Engineer: What surface does this nanobody cover on its target, an ERCC4 domain-containing protein from a marine sediment metagenome?

Analyst: It covers an arginine-rich loop near the N-terminus, the strands beside it and the start of a helix near the C-terminus. All structures and outcomes here come from computation, not measurement.

Engineer: Both chains are numbered sequentially, with no antibody scheme.

The target, possibly one domain of a larger protein, is: MIPDQITVLIDSRERRPLFFPSWIEWHGDRTITSRQTQIITKVSRMESGDYTIEGYDKVCIIETKRSLRELHGNVCTEWPRVAKALKKLSVACKYPYVVWEMSTSELLRPTKHVPDPTLVIDRWMQALTRLDLRLMWVGRHDEPGPRRKLGEQLVRLMLAHIETEEGKNDVPTEAG

The starting nanobody is: EVQLVESGGGLVQAGGSLRLSCVASGITSSLNIAAWYRQPPGNERDWVATIFGDRTPYADSVKGRFTVSRDNAKNTLYLQMNSLEPEDTATYYCWDNTSDIWGQGTLVTVSS

In silico complex, binder last:
């Protein structure tokens, strides 16, 4: 059962964190009745990733990549460090996610510093696949309202995983 | 109903300073998580700075020149802008996370 209040942990190294609503109406499994869940945010140093729900860091962790420049830099100049961090994420929780916040139209455009963006994309896709990391490609969100809505959707995703995992601690009666 | 009112904009010479204020009125806005954005003439709105509890991340273009602070007793968010440059010319908006609302904006014009 989802608690009336949750705390979203935000990694202290995140330079431009997402926003989150102060509450959501959330529908539990097999009901059309919603309940109000309060959302508290708390900055904390995280071992891996950028976002999780406090007390559930073994269930689901979110890592975000905010720009094309970040994806390019990760592959072109920082790959050994980034690959190690991705491996750490892949074993930190049961359902690790990598969220891409850039548009599809910009992803494959060459730049002065990265004339072959397909190499960068191939390296990312290979790493995500090899490590069984879940990719959410959500597009560009520059305005605070849209960033707040993205934050809400990530909370809903994490709550769904938490509900599913708590149901597995009971007698399993259903698929899904 | 929550309202945000920005003030403190005006005309200033390059190198000068201005302090913008954003006063929240209404029942429970804390401005604990809030942001400053700016919209240069004819351009999209750009992020300037966020107050996020006791952290204040800044856009690279303003880091070191702009400072965000908050006065909880007055329910007011401040943006101290120093070493202003002509490219800082914009309408400045505050945004409150709790209510998901914008203020009306205050115009800052930096002349050379």
């Amino acid at each position: 059962m989802i608690p009336d209040q949750i705390t979203v942990l935000i990694d202290s190294r995140e330079r431009r964190p997402l926003f989150f609503p102060s509450w959501i109406e959330w529908h539990g499994d097999r009901t059309i009745t919603s309940r109000q869940t309060q959302i508290i945010t708390k900055v904390s140093r995280m071992e891996s990733g950028d976002y999780t729900i406090e007390g559930y860091d073994k269930v689901c962790i979110i890592e975000t990549k905010r720009s094309l420049r970040e994806l390019h830099g990760n592959v072109c100049t920082e790959w050994p460090r980034v690959a190690k961090a991705l491996k750490k994420l892949s074993v930190a929780c049961k359902y690790p996610y990598v969220v891409w916040e850039m548009s599809t139209s910009e992803l494959l455009r060459p730049t002065k510093h990265v004339p072959d963006p397909t190499l960068v994309i191939d390296r990312w896709m290979q790493a995500l696949t090899r490590l069984d990391l879940r990719l959410m490609w959500v597009g560009r969100h520059d305005e605070p309202g849209p960033r707040r809505k993205l934050g809400e959707q990530l909370v809903r995703l994490m709550l769904a995983h938490i509900e599913t995992e708590e149901g597995k601690n009971d007698v399993p009666t259903e698929a899904g | 109903e929550v309202q945000l009112v920005e003030s403190g904009g005006g005309l200033v010479q390059a190198g000068g300073s201005l302090r913008l204020s954003c006063v929240a009125s209404g029942i429970t806005s804390s401005l604990n998580i809030a942001a400053w954005y700016r919209q240069p003439p004819g351009n999209e709105r750009d992020w300037v700075a966020t107050i996020f509890g006791d952290r204040t991340p800044y856009a690279d273009s303003v880091k070191g020149r702009f400072t965000v602070s908050r006065d909880n007793a007055k329910n007011t968010l401040y943006l101290q802008m120093n070493s202003l440059e002509p490219e800082d010319t914009a309408t400045y908006y505050c945004w409150d996370n709790t209510s998901d609302i914008w203020g009306q904006g205050t115009l800052v014009t930096v002349s050379s």

The first mutant is N97Y, in the binder's CDR3. How does it fare?

Analyst: The modelled interaction gets much weaker. N97 rests against target F19 and hydrogen-bonds to the F20 backbone and to R148, linking the loop and the helix. With tyrosine there is no reliable pose, perhaps because the ring cannot fit where the small amide does.

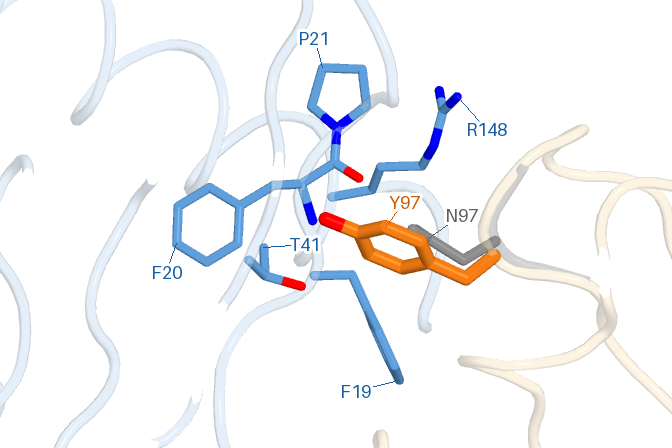
N97Y laid onto the earlier pose near target F19, F20 and R148, with the old side chain gray, the new one orange and target residues blue. Only one of the repeated predictions is pictured each time, with dashes for its possible hydrogen bonds; the text goes by what most predictions agree on, which may be fewer bonds.

Engineer: What about N97R/T98Q?

Analyst: That pair is predicted to diminish binding sharply. It changes both N97 and its neighbour, whose backbone hydrogen-bonds to target R148, and the binder's placement becomes uncertain. Arginine might be repelled by R148, but the two effects cannot be separated.

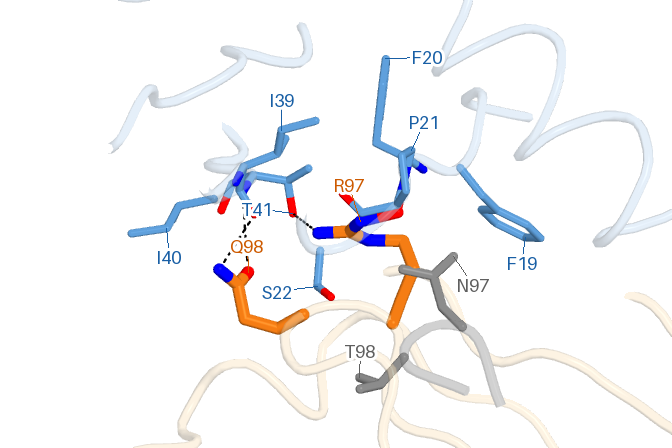
N97R/T98Q with target F19, F20, P21 and S22.

Engineer: And D100T, further along CDR3?

Analyst: It is predicted to be deleterious. D100 lies against target R148 and forms a salt bridge with it. The mutant has no dependable pose, plausibly because neutral threonine cannot pair with that charge.

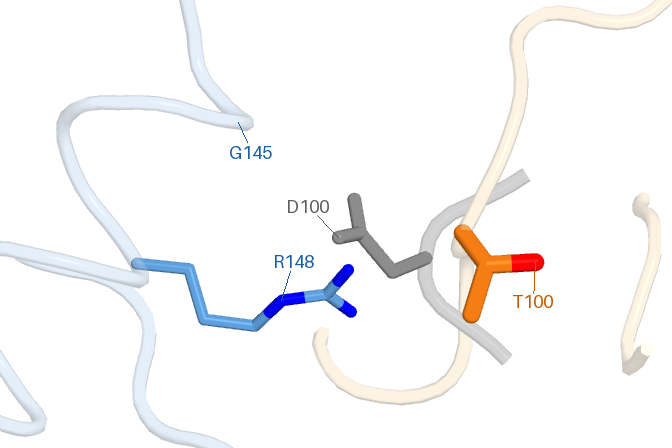
D100T beside target G145 and R148.

Engineer: What does F52I do in CDR2?

Analyst: It is predicted to boost binding greatly, and the mutant becomes the current lead. F52 touches target I10, P17 and V43, while isoleucine keeps only P17 and V43. Losing a contact doesn't explain the gain, though a compact hydrophobic side chain may let CDR2 settle more comfortably.

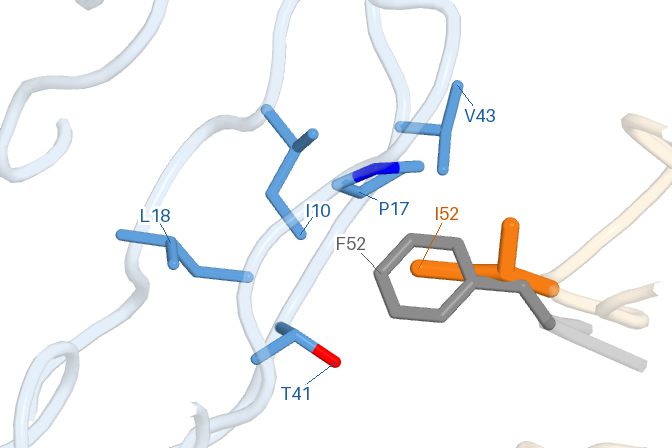
F52I among target I10, P17 and V43.

Engineer: On that lead, what happens with I52R?

Analyst: The modelled interaction becomes far weaker. Arginine leaves target P17 and V43, touching F19 and hydrogen-bonding to the L18 backbone instead. The pose shifts, binder Y37 loses its hydrogen bond to the target's D142 backbone, and binder R55 loses its hold on S12. A long, charged side chain seems ill suited to this nonpolar patch.

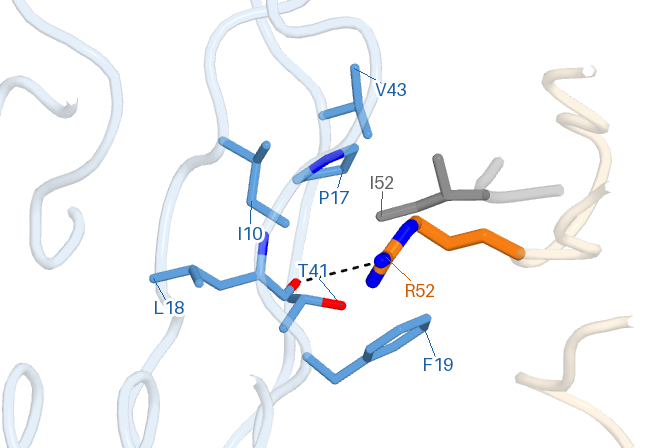
I52R with target P17, L18, F19 and V43.

Engineer: How about I52Y/P57D, both in CDR2?

Analyst: Together they are predicted to be strongly deleterious. In the current lead, I52 meets target P17 and V43 and P57 lies against R15, but the mutant cannot be placed reliably. Restoring a ring at 52 may contribute, although either mutation could be responsible.

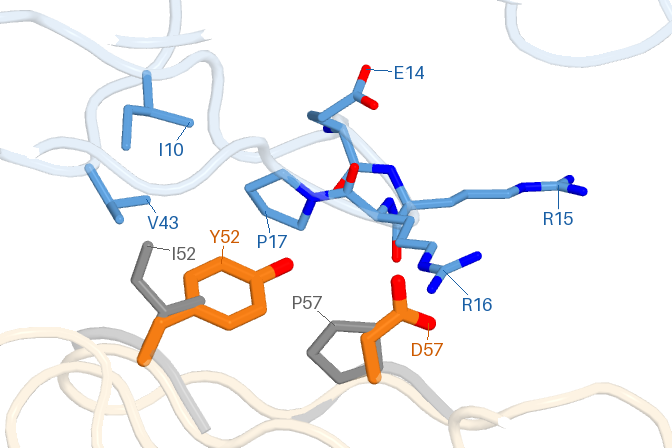
I52Y/P57D laid onto the earlier pose near target R15, P17 and V43.

Engineer: What comes of A35L in CDR1?

Analyst: Predicted binding drops steeply. Alanine only grazes target F19, whereas leucine contacts F19 and P144, and the backbone of binder Y58 gains a hydrogen bond to R15. These additions don't account for the loss; the extra bulk may crowd the middle of the interface.

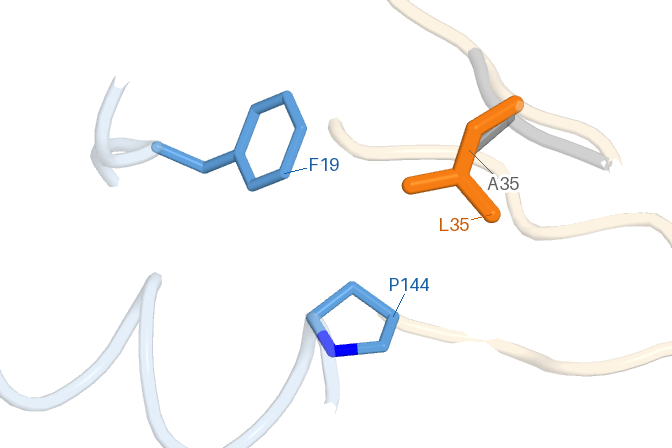
A35L next to target F19 and P144.

Engineer: Back in CDR3, what about T98D?

Analyst: The modelled interaction gets stronger, so T98D joins F52I in the current lead. Just before this mutation, threonine only brushes target S22 and R148. Aspartate hydrogen-bonds to S22, and its backbone bonds to R148. A carboxylate is a good acceptor for a serine hydroxyl, and its charge may also suit the nearby arginine.

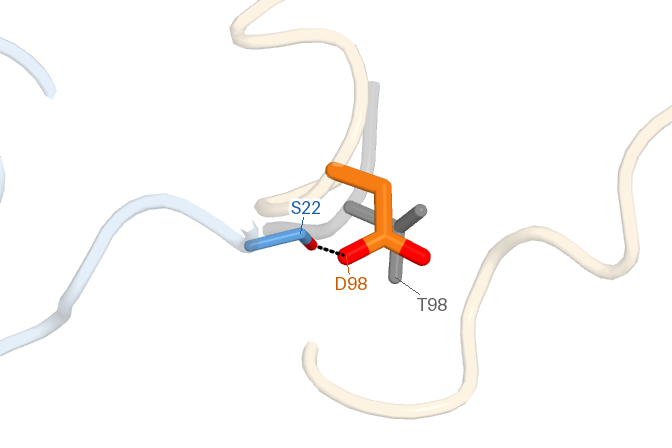
T98D beside target S22.

Engineer: What is the prediction for P57E/N97Y?

Analyst: The pair is predicted to diminish binding severely. P57 makes only glancing contact with target R15 and P17, while N97 bonds to F20 and R148, and no trustworthy pose emerges without them. N97Y was very damaging alone, so this says little about glutamate at 57.

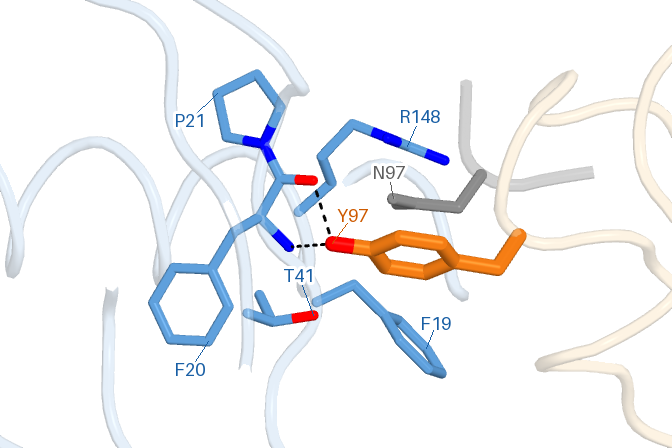
N97Y from this pair, with target F19, F20 and R148.

Engineer: And D98P?

Analyst: It is predicted to be highly deleterious. D98 bonds to target S22 and, through its backbone, to R148, whereas the proline mutant has no well-defined pose. Proline lacks a polar side chain and restricts the backbone, which could distort this part of CDR3.

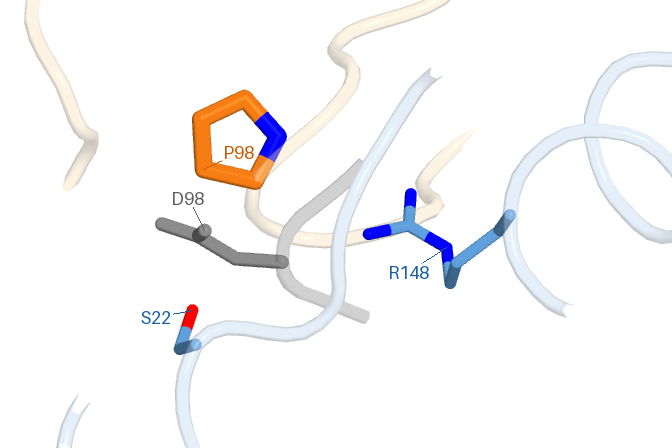
D98P near target S22 and R148.

Engineer: How does T50H/D98N compare with the current lead?

Analyst: The modelled interaction is weaker. In CDR2, T50 touches target F19; histidine keeps that, reaches R16 and P17, and hydrogen-bonds to the P17 backbone. Binder Y37 and I52 also gain contact with E143 and P17, respectively. N98 retains the S22 bond but loses the backbone bond to R148, along with the negative charge. Either that loss or crowding at 50 could outweigh the gains.

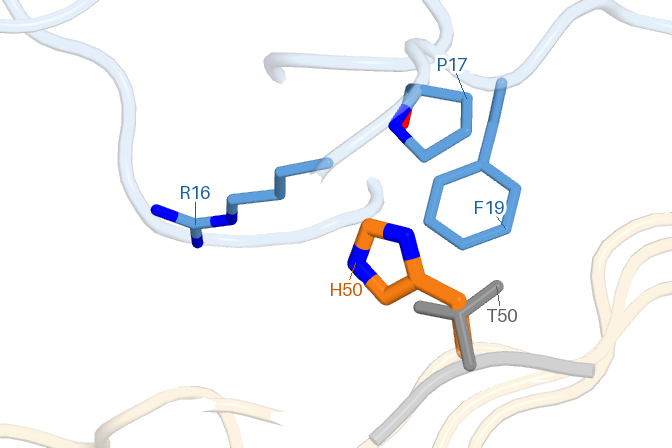
T50H from this pair, with target R16, P17 and F19.

Engineer: What does D100W do?

Analyst: Predicted binding falls a long way. In the current lead, D100 sits against target R148, while tryptophan spreads over G145, R148 and K149. As with threonine, the likely cost is removing an acid from a basic surface, and wider contact does not compensate.

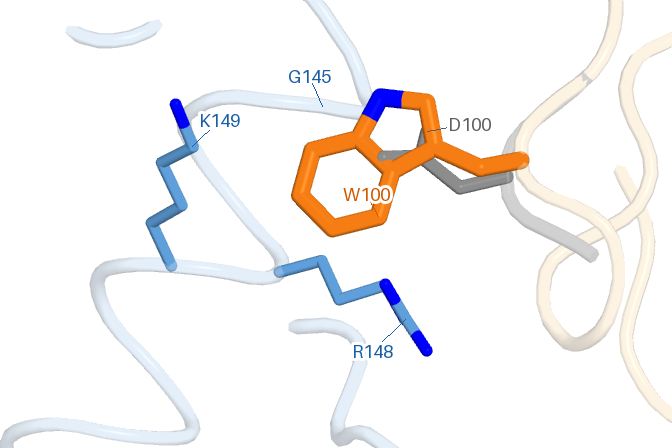
D100W with target G145, R148 and K149.

Engineer: How does N97F fare?

Analyst: It is predicted to diminish binding drastically, and the pose becomes unreliable. Phenylalanine could in principle meet target F19, but its side chain cannot reproduce asparagine's hydrogen bonds to F20 and R148.

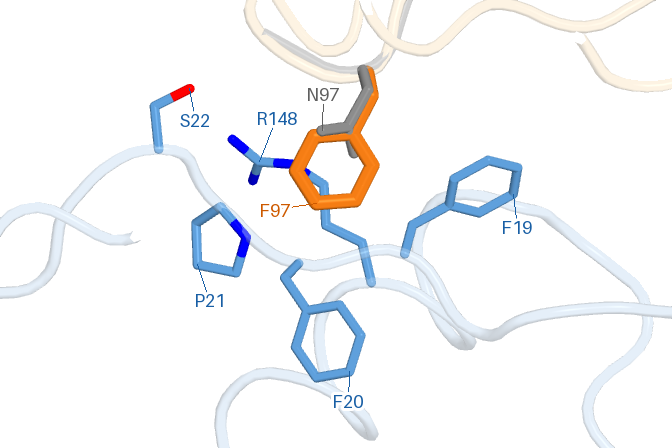
N97F laid onto the earlier pose near target F19, F20 and R148.

Engineer: What about W95V/N97V, both in CDR3?

Analyst: The modelled interaction gets far weaker, with no credible placement of the binder. W95 spans target F19, P144 and R148, beside N97's hydrogen bonds. Valines offer neither that broad surface nor a polar group, though this pair does not isolate the worth of W95.

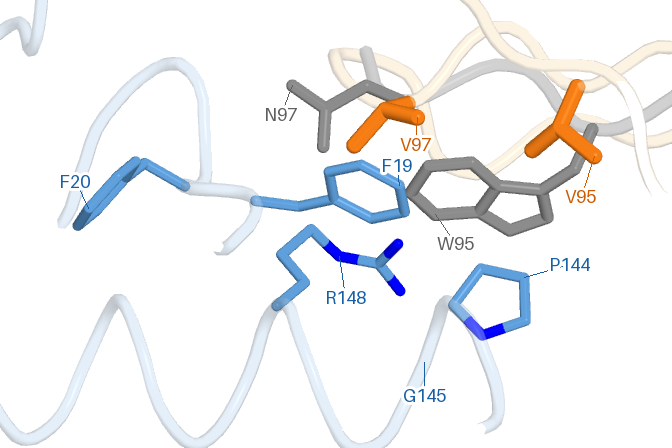
W95V/N97V with target F19, F20, P144 and R148.

Engineer: And G53H/P57T in CDR2?

Analyst: This pair is predicted to be beneficial, and both mutations enter the current lead. Glycine has no consistent target contact, but histidine hydrogen-bonds to T41's side chain and backbone. Where proline only skims the target, threonine lies against R15 and hydrogen-bonds to its backbone. Binder I52 also gains contact with P17. Both new residues seem to use available polar groups, but neither can take sole credit.

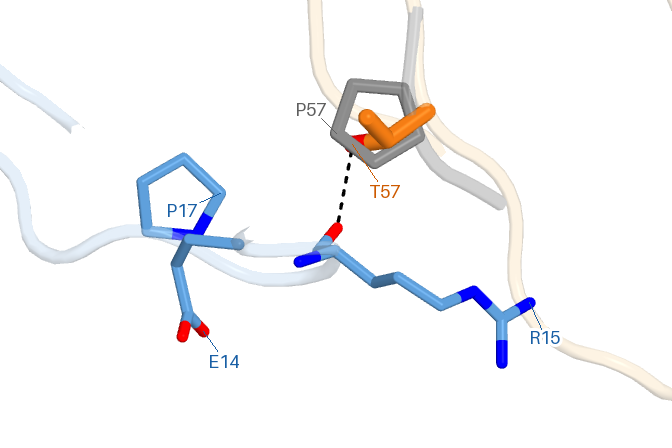
P57T from this pair, with target E14, R15 and P17.

Engineer: What happens with N97H?

Analyst: It is predicted to be strongly deleterious. Histidine keeps the contact with target F19, the bond to the F20 backbone and its own backbone bond to R148, but its side chain now only leans on R148 without hydrogen-bonding. Binder W95 also loses R148, and D98 loses S22. The site appears to need asparagine's particular size and bonding geometry.

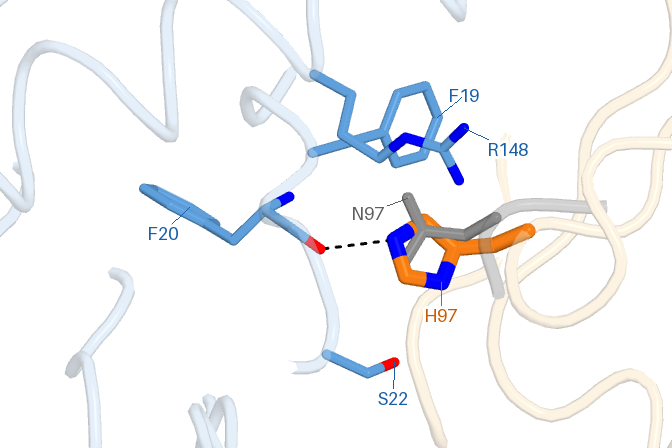
N97H with target F19, F20, S22 and R148.

Engineer: Which design comes out best overall?

Analyst: The one carrying F52I/G53H/P57T/T98D. Its modelled interaction is much stronger than the starting nanobody's, and its interface is predicted with confidence.

Its sequence is: EVQLVESGGGLVQAGGSLRLSCVASGITSSLNIAAWYRQPPGNERDWVATIIHDRTTYADSVKGRFTVSRDNAKNTLYLQMNSLEPEDTATYYCWDNDSDIWGQGTLVTVSS

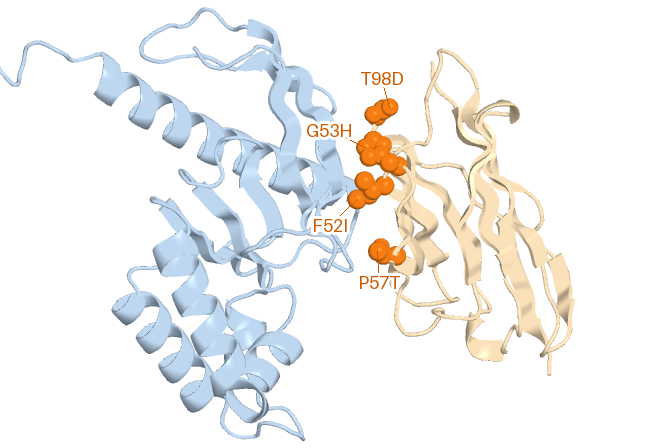
The final complex, with the target pale blue, the binder pale orange and side chains that differ from the start as orange spheres.

Engineer: So what does this target want from a binder?

Analyst: The predictions favor a CDR3 that joins the target's F19 loop to R148. That means asparagine at 97, where every replacement fares badly, and aspartates at 98 and 100, facing S22 and R148. W95 supplies a broad aromatic surface across F19, P144 and R148.

In CDR2, they favor compact, hydrophobic isoleucine at 52 by target P17, with histidine at 53 and threonine at 57, supported as a pair, hydrogen-bonding to T41 and R15. The framework also takes part, though it is never varied: binder Y37 and W47 meet target R16, while R45 and D60 form salt bridges with E143 and R15.

They disfavor added bulk at binder position 35, a ring or arginine at 52, proline at 98 and loss of the acid at 100. Extra contacts alone are a poor guide here, since fit and well-placed polar groups appear to matter more.